# Side-chain swaps in an antibody Fv against an HTH arsR-type domain-containing protein

The target, an HTH arsR-type domain-containing protein: MLETFEIVARAVADPTRVRLLKLLERGELCVCQITTVLDLAPATVSKHLGTLKGAGLVQQRRDGKWVYYRLAERAFNPYARAFLDLVAGALDDDPTLRDDARVLAEVTATPLAEVCARGRAALNREACVPLACSRTGLHSSTEGERP

The starting Fv, with its heavy (HC) and light (LC) chains each numbered sequentially: VH: QVQLQQSGAELVKPGASVKLSCKASGYTSRYSYFYWVKQRPGQGLEWIGEINTNTGRTNFNEKFKSKATLTVDKSSSTAYMQLSSLTSEDSAVYYCTRVTPFYYWGQGTLVTVSA VL: DIQMTQSPASLSVSVGETVTITCRASENIDYQLAWYQQKQGKSPQLLVYAAVIRADGVPSRFSGSGSGTQYSLKINSLQSEDFGSYYCQHNVDWTLTFGGGTKLEIK

Backbone model:
């Protein structure tokens, strides 16, 4: 009981992990998308996700080669729900979290395979204009296949 | 005290479509997903798919991707499942659920496909 | 996909006996397993989640155990209201596959 409370409290007591939890509030995200928004090394993001998962704050899902995370709905740690409530009701005006939300909107509007291949570079893709449009092959390769 | 109230039984002909509803009450905004489960008479349980109430995004069991369409009306806390091109294999009780592992269950809706 | 093999398919027992139902997953599911009870004509009800945690209101005669790929549900001192069907389910890859079920019948 005291130990399980400490595990959740320690998991939430980190700015990056709070950013992670806020990103997931609207629904699940692929690890590539999370990495792109946070702009951190993949190994660093994986370690944070592992800490959150071990505390019962997030759940993992695999779909072929893609790994997704969402906020936990089951509360195998009895304190996790209360901390998720606290995070959901907090930090609405924080500039870092507002910027994260803006970047997330761009990420979710971009094909997943492109985000995973290019990270932040996929977000700066210019609209195709007659003289500037030269490479668009990623569109056809990412839409045609499902596992 | 979360409750899931499903629509009434349906008797339909092969080839038709049916739209089932599931209304949640007592729900907190933290539960973002509705889930659907199929059970044929005298048989086991099959997960059909899920829908996120905030984004409308869906994930399906591959078996049901072309059979089921999921929608949600967030303002009324009501999820919908449309089953298309009905055959006798679609005769079943359909449950809606919330919270994985499935903690809250609707009462089920019996769909009977009969010529 | 992760496959779930549940056994036995049916079991005929008397009130007061101890029953064990098993589920084997095709790969490690790391405690991400639930057990459900379904009485005739009723919706399923969650009994156990995270392999070992009883859901609210579930009697202590129900217990879950196991790890890795092999999990069990034990019912001590079976009561008359315990007859029905039991299902395991994993929730690792969100295909959310159920076991085939175990029908528990009165002898």
């Amino acid at each position: 009981m005291l130990e399980t409370f400490e595990i959740v409290a320690r998991a939430v007591a980190d700015p990056t992990r709070v950013r992670l939890l806020k990103l997931l509030e609207r629904g699940e995200l692929c690890v590539c998308q999370i990495t792109t928004v946070l702009d951190l090394a993949p190994a660093t993001v994986s370690k944070h996700l592992g800490t959150l998962k071990g505390a019962g704050l997030v759940q993992q899902r695999r779909d072929g080669k893609w790994v997704y995370y969402r906020l936990a709905e089951r509360a195998f740690n009895p304190y996790a729900r209360a901390f998720l409530d606290l995070v959901a009701g907090a930090l609405d005006d924080d500039p870092t979290l507002r910027d994260d939300a803006r970047v997330l909107a761009e990420v979710t509007a971009t094909p997943l395979a492109e985000v995973c291949a290019r990270g932040r570079a996929a977000l700066n893709r210019e609209a195709c204009v007659p003289l500037a449009c030269s490479r668009t092959g990623l569109h056809s390769s990412t839409e045609g296949e499902r596992p | 005290q979360v409750q899931l109230q499903q629509s009434g039984a349906e008797l339909v002909k092969p080839g038709a479509s049916v739209k089932l509803s599931c209304k949640a009450s007592g729900y907190t905004s933290r539960y973002s997903y509705f889930y659907w489960v199929k059970q044929r008479p005298g048989q086991g349980l099959e997960w059909i798919g899920e829908i996120n109430t905030n984004t409308g995004r869906t994930n399906f069991n591959e078996k049901f991707k072309s059979k089921a369409t999921l929608t949600v009306d967030k303002s009324s806390s009501t999820a919908y499942m449309q089953l298309s091109s009905l055959t006798s294999e679609d005769s079943a009780v359909y449950y809606c659920t919330r919270v994985t592992p499935f903690y809250y269950w609707g009462q089920g809706t019996l769909v009977t496909v009969s010529a | 996909d992760i496959q779930m093999t549940q056994s036995p398919a049916s079991l005929s027992v008397s009130v007061g006996e101890t029953v064990t139902i098993t589920c084997r997953a095709s790969e490690n599911i790391d405690y991400q397993l639930a057990w459900y009870q379904q009485k005739q004509g009723k919706s399923p009800q969650l009994l156990v989640y995270a392999a070992v945690i009883r859901a609210d209101g579930v009697p202590s005669r129900f217990s879950g155990s196991g790890s890795g790929t092999q999990y069990s549900l034990k019912i001590n001192s079976l009561q008359s209201e315990d007859f029905g069907s039991y299902y395991c389910q994993h929730n690792v890859d969100w295909t959310l596959t159920f076991g085939g079920g175990t029908k528990l019948e009165i002898k």

None of these binders was made or assayed; all structures and binding effects are predictions.

## HC R57K/LC W94I

This mutant was predicted to bind far more avidly than the starting Fv and became the best design so far. LC Trp94 had rested against target Gln59, Arg61 and Arg70. The smaller isoleucine touched target Asp63 and hydrogen-bonded through its backbone to Arg61 and Arg62. New salt bridges joined HC Glu50 to target Arg61 and LC Asp56 to target Arg74. Less bulk may have let the loop settle against the target strand, although the HC swap, which had no lasting contact before or after, was not separated out.

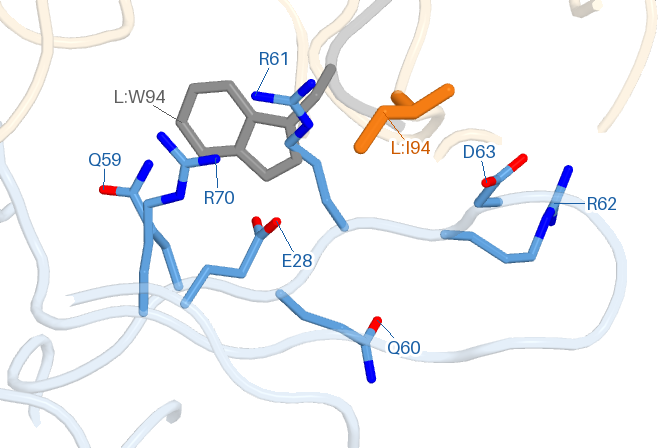
LC W94I near target Arg61, Arg62 and Asp63, with the old side chain gray, the new orange and the target blue. Here and below, any dashes link polar atoms that lie close in one sampled model; the text goes by what most predictions agree on, which may be fewer bonds.

## HC T100Y/LC I94Y

When these swaps were modeled, the complex was destabilized. HC Tyr100 lost threonine's side-chain hydrogen bonds to target Gln59 and Glu73. LC Tyr94 bonded to target Glu28 and Arg61 but surrendered the backbone pairing with Arg62, perhaps a poor exchange.

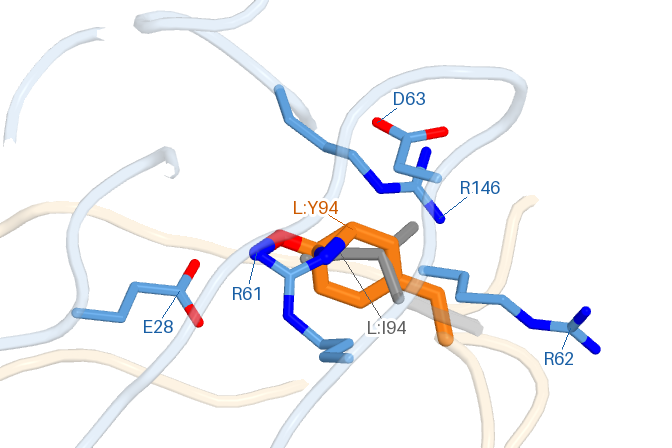
LC I94Y near target Glu28, Arg61, Arg62 and Asp63.

## HC Y35W/LC Q32E

Predicted binding dropped with this pair. HC Tyr35 had hydrogen-bonded to target Arg70 and Glu73, which tryptophan, lacking the hydroxyl, only grazed. LC Glu32 lost glutamine's bond to the target Gln60 backbone, possibly because a carboxylate cannot replace an amide as a donor.

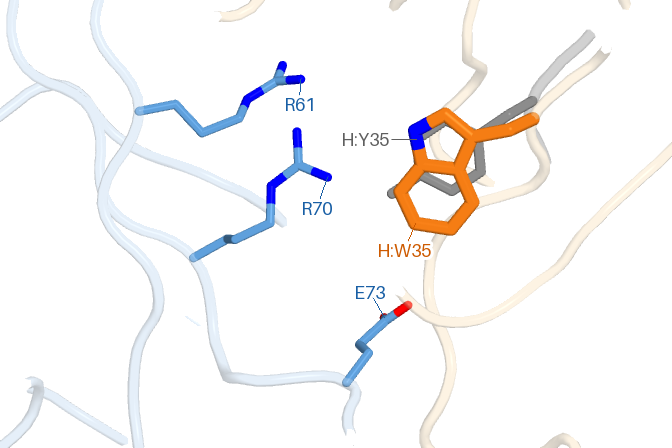
HC Y35W near target Arg61, Arg70 and Glu73.

## HC S32G/Y35F

Adding these swaps was expected to make binding much weaker. HC Phe35 could not hydrogen-bond to target Arg70 or Glu73, and the binder shifted. The missing hydroxyl was a likely cause, though glycine in place of the marginally engaged HC Ser32 may also have loosened the loop.

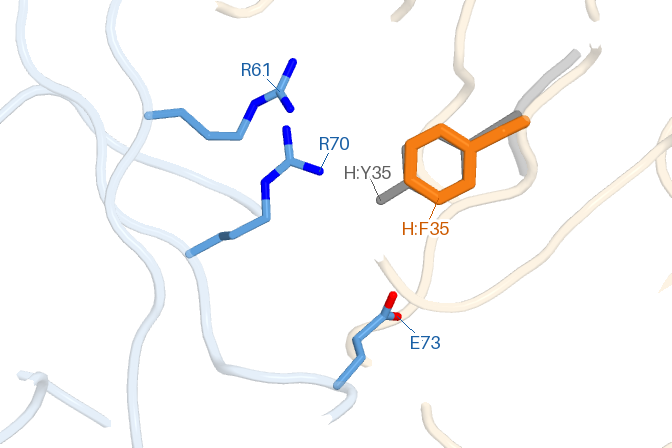
HC Y35F near target Arg61, Arg70 and Glu73.

## HC T55N/LC L96F

This candidate was predicted to bind less avidly than the best design so far. HC position 55 only brushed target Arg26 either way. LC Phe96 lost leucine's packing against target Arg61, and the bridge from HC Glu50 to that arginine disappeared, suggesting that the ring fitted poorly.

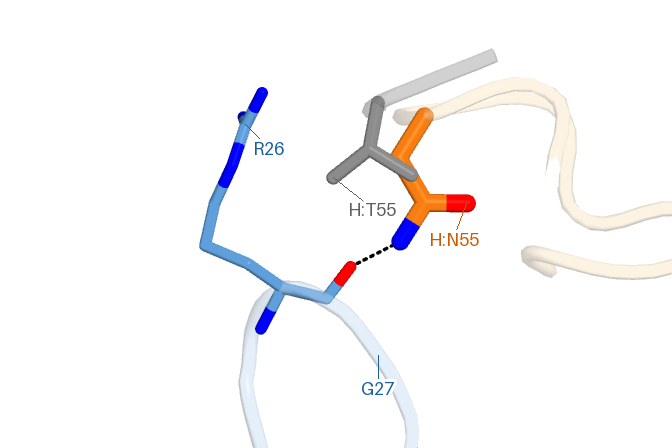
HC T55N near target Arg26 and Gly27.

## HC R30E/N59Y

Modeling these swaps strongly destabilized the complex. HC Arg30 had lain near the like-charged target Arg81, so an acid might have seemed suitable, while HC Asn59 had only skimmed target Glu28 and Arg70. No reliable binding mode emerged, and the earlier contacts did not explain the loss.

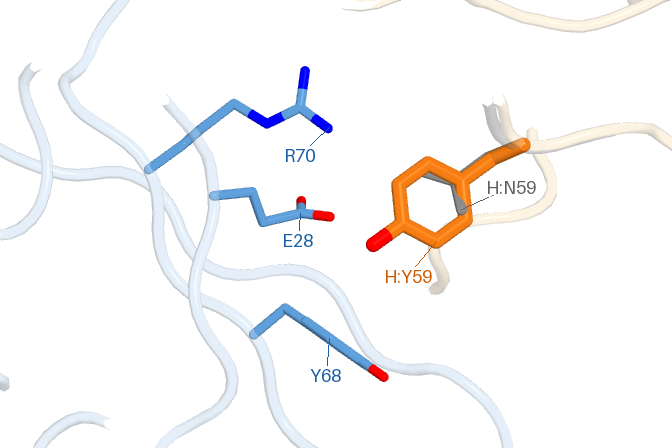
HC N59Y, overlaid on the earlier pose, near target Glu28, Tyr68 and Arg70.

## HC Y33I/Y35H

Computed binding fell sharply with these swaps. HC Tyr33 had bonded to the target Glu28 backbone and lain against Arg70, while HC Tyr35 had linked target Arg70 and Glu73. The candidate could not be placed with confidence; the shorter replacements probably failed to reach those partners.

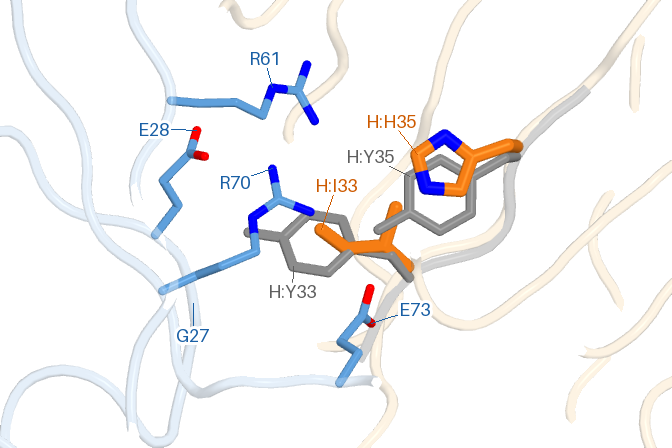
HC Y33I/Y35H, overlaid on the earlier pose, near target Glu28, Arg70 and Glu73.

## LC Q32F/V92Y

Introducing these aromatics was predicted to weaken binding. LC Phe32 leaned on target Lys53 and LC Tyr92 on target Arg62, but their predecessors' hydrogen bonds to the target backbone at Gln60 and Arg62 were gone. Packing apparently did not make up for polar pairing along this strand.

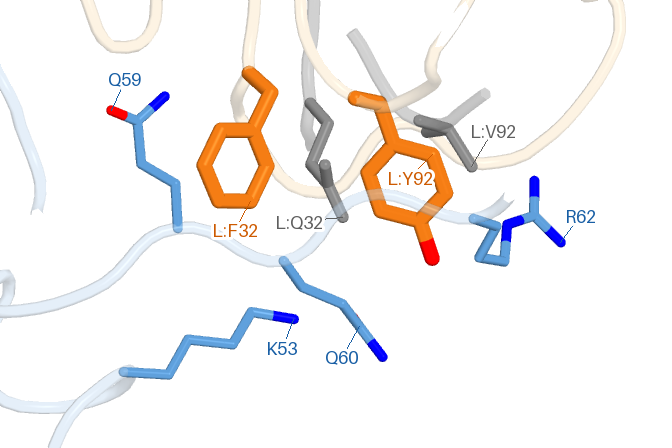
LC Q32F/V92Y near target Lys53, Gln60 and Arg62.

## HC T55P/P101E

This mutant was expected to bind far less avidly than the best design so far. HC Pro101 had nestled against target Arg74. Glutamate could in principle pair with that arginine, but no dependable complex emerged. Because proline restricts the backbone, removing one and installing another may have reshaped either loop.

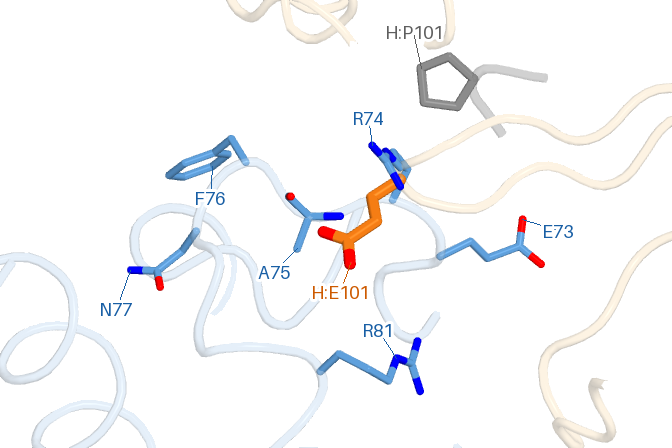
HC P101E, overlaid on the earlier pose, near target Glu73, Arg74 and Phe76.

## HC Y33F/LC I94L

When this pair was modeled, the complex was greatly destabilized. Phenylalanine lacked the hydroxyl that HC Tyr33 had offered the target Glu28 backbone. Leucine moved the branch point of LC Ile94, which had paired with target Arg62. The binder's position became uncertain, and neither conservative swap could be blamed alone.

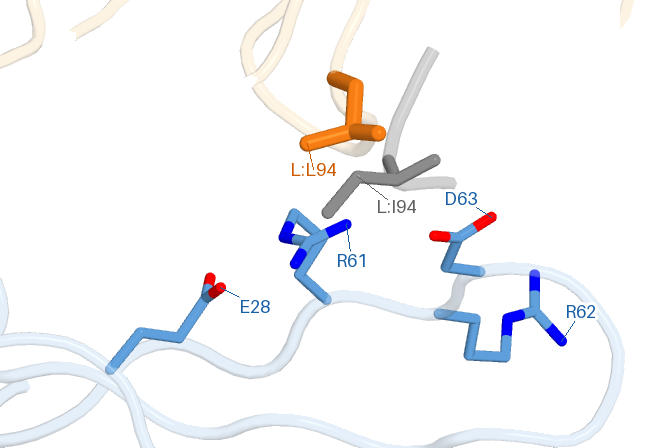
LC I94L near target Arg61, Arg62 and Asp63.

## HC T55E/T100A

Predicted binding stayed about level, and these swaps were not kept. HC Glu55 gained a salt bridge to target Arg26. HC Ala100 lost the side-chain bonds to target Gln59 and Glu73, but its backbone held Glu73 and added Arg74. Gains and losses may have canceled, or each may have been small.

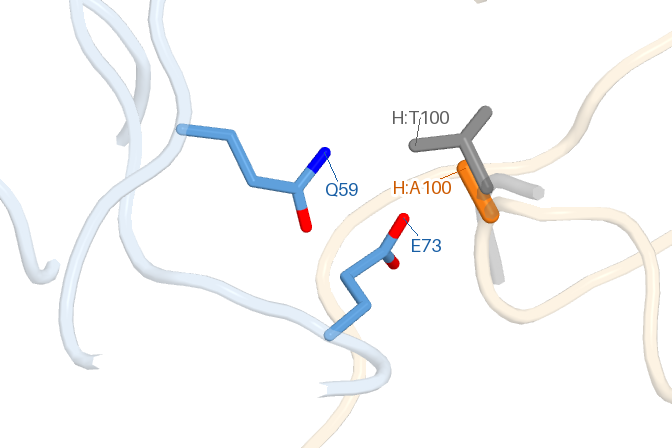
HC T100A near target Gln59 and Glu73.

## LC I53F/I94P

Adding these swaps was predicted to make binding far weaker. LC Ile53 had made hydrophobic contact with target Phe76, and LC Ile94 had bonded through its backbone to target Arg61 and Arg62. Proline, with no amide hydrogen, could have disrupted that pairing, but the model was too uncertain to tell.

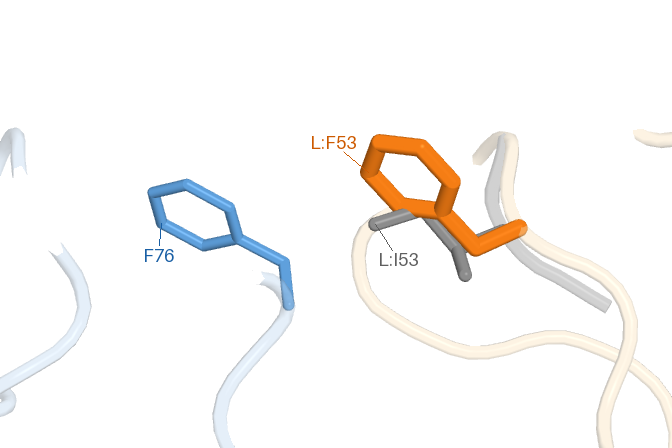
LC I53F, overlaid on the earlier pose, near target Phe76.

## HC Y35F/T100K

This candidate was expected to bind much less avidly than the best design so far. Both swaps removed hydroxyls that had bonded to target Glu73, and lysine brought positive charge toward target Arg61 and Arg70. Either change could have hurt; no trustworthy arrangement was found.

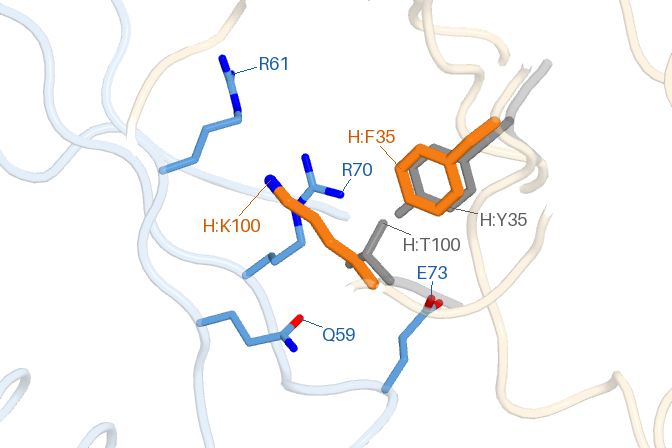
HC Y35F/T100K near target Gln59, Arg61, Arg70 and Glu73.

## HC T100E/LC D93K

When these swaps were modeled, the complex was stabilized, and the candidate became the best design so far. HC Glu100 kept hydrogen bonds to target Gln59 and Glu73, adding a salt bridge to Arg61 and a backbone bond to Arg74. LC Lys93 gave up aspartate's backbone bond to target Arg61 and its salt bridge to Arg62. The contacts suggested that the glutamate supplied the gain, but no candidate isolated it.

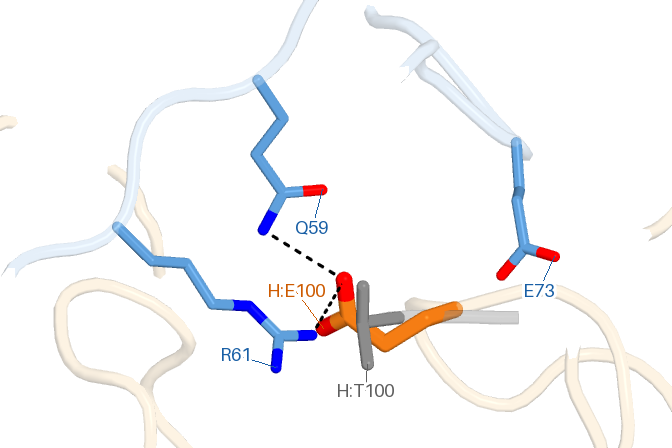
HC T100E near target Gln59, Arg61 and Glu73.

## LC A55L/N91D

Computed binding held roughly steady, so this pair was not carried forward. LC Leu55 only grazed target Arg74, and LC Asp91 lost a backbone bond to target Gln59. The bridge from HC Glu100 to target Arg61 also vanished, perhaps offset by restored hydrogen bonds from LC Gln32 and LC Ile94.

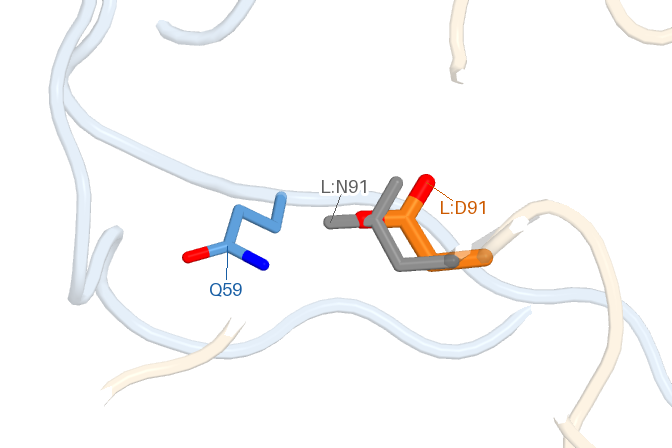
LC N91D near target Gln59.

## HC S32K/LC Q32F

Introducing these swaps was expected to weaken binding greatly. Both original residues had made only glancing contact. HC Lys32 formed a salt bridge with target Asp85, and LC Phe32 lay against target Gln59, Ala72 and Phe76, but these contacts belonged to a different, apparently poorer, binding orientation.

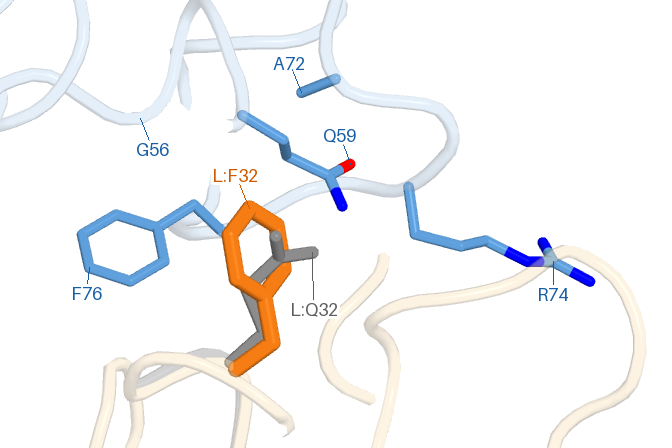
LC Q32F, with the old binder overlaid on the new pose, near target Gln59, Ala72 and Phe76.

## HC E100K/LC K93D

This mutant was predicted to bind far less avidly than the best design so far. HC Lys100 lost the links to target Gln59 and Arg61 and sat near Arg70, where repulsion was likely. HC Glu50 also lost its bridge to target Arg61, and the restored LC Asp93 did not recover its earlier bonds.

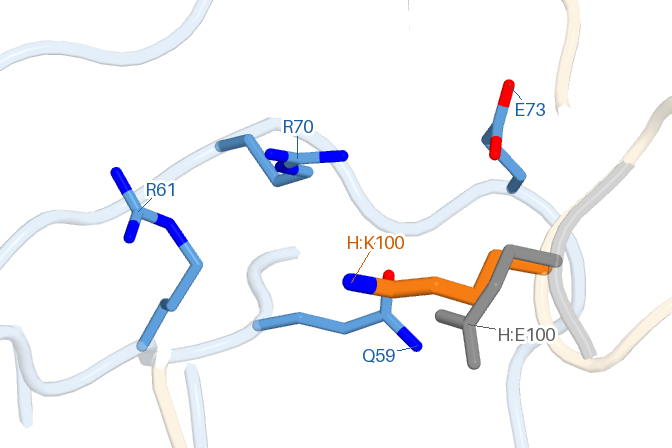
HC E100K near target Gln59, Arg61, Arg70 and Glu73.

## The final design: HC R57K/T100E and LC D93K/W94I

The best design overall was predicted to bind far more tightly than the starting Fv, with moderate confidence in its modeled interface.

Its sequence: VH: QVQLQQSGAELVKPGASVKLSCKASGYTSRYSYFYWVKQRPGQGLEWIGEINTNTGKTNFNEKFKSKATLTVDKSSSTAYMQLSSLTSEDSAVYYCTRVEPFYYWGQGTLVTVSA VL: DIQMTQSPASLSVSVGETVTITCRASENIDYQLAWYQQKQGKSPQLLVYAAVIRADGVPSRFSGSGSGTQYSLKINSLQSEDFGSYYCQHNVKITLTFGGGTKLEIK

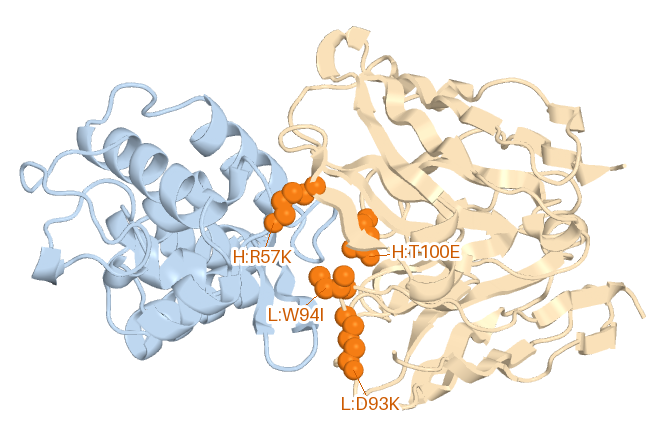
The final complex, with the target pale blue, the binder pale orange and side chains differing from the start as orange spheres.

Because swaps came in pairs, preferences at single positions remained inferences. The predictions favored well-placed acids facing the target's arginines: HC Glu50 at Arg61 and Arg70, HC Glu100 at Arg61, LC Glu27 at Arg62 and LC Asp56 at Arg74. An added salt bridge did not guarantee improvement, however.

They also favored tyrosines at HC 33 and 35, facing target Glu28, Arg70 and Glu73; every candidate replacing either fared worse. LC Val92 and LC Ile94 suited backbone pairing with target Arg62, while compact nonpolar residues supplied packing: LC Leu96 on target Arg61, HC Pro101 on target Arg74 and LC Ile53 on target Phe76.

The predictions disfavored candidates with lysine at HC 100, aromatics at LC 32, 92, 94 or 96, or leucine or proline at LC 94.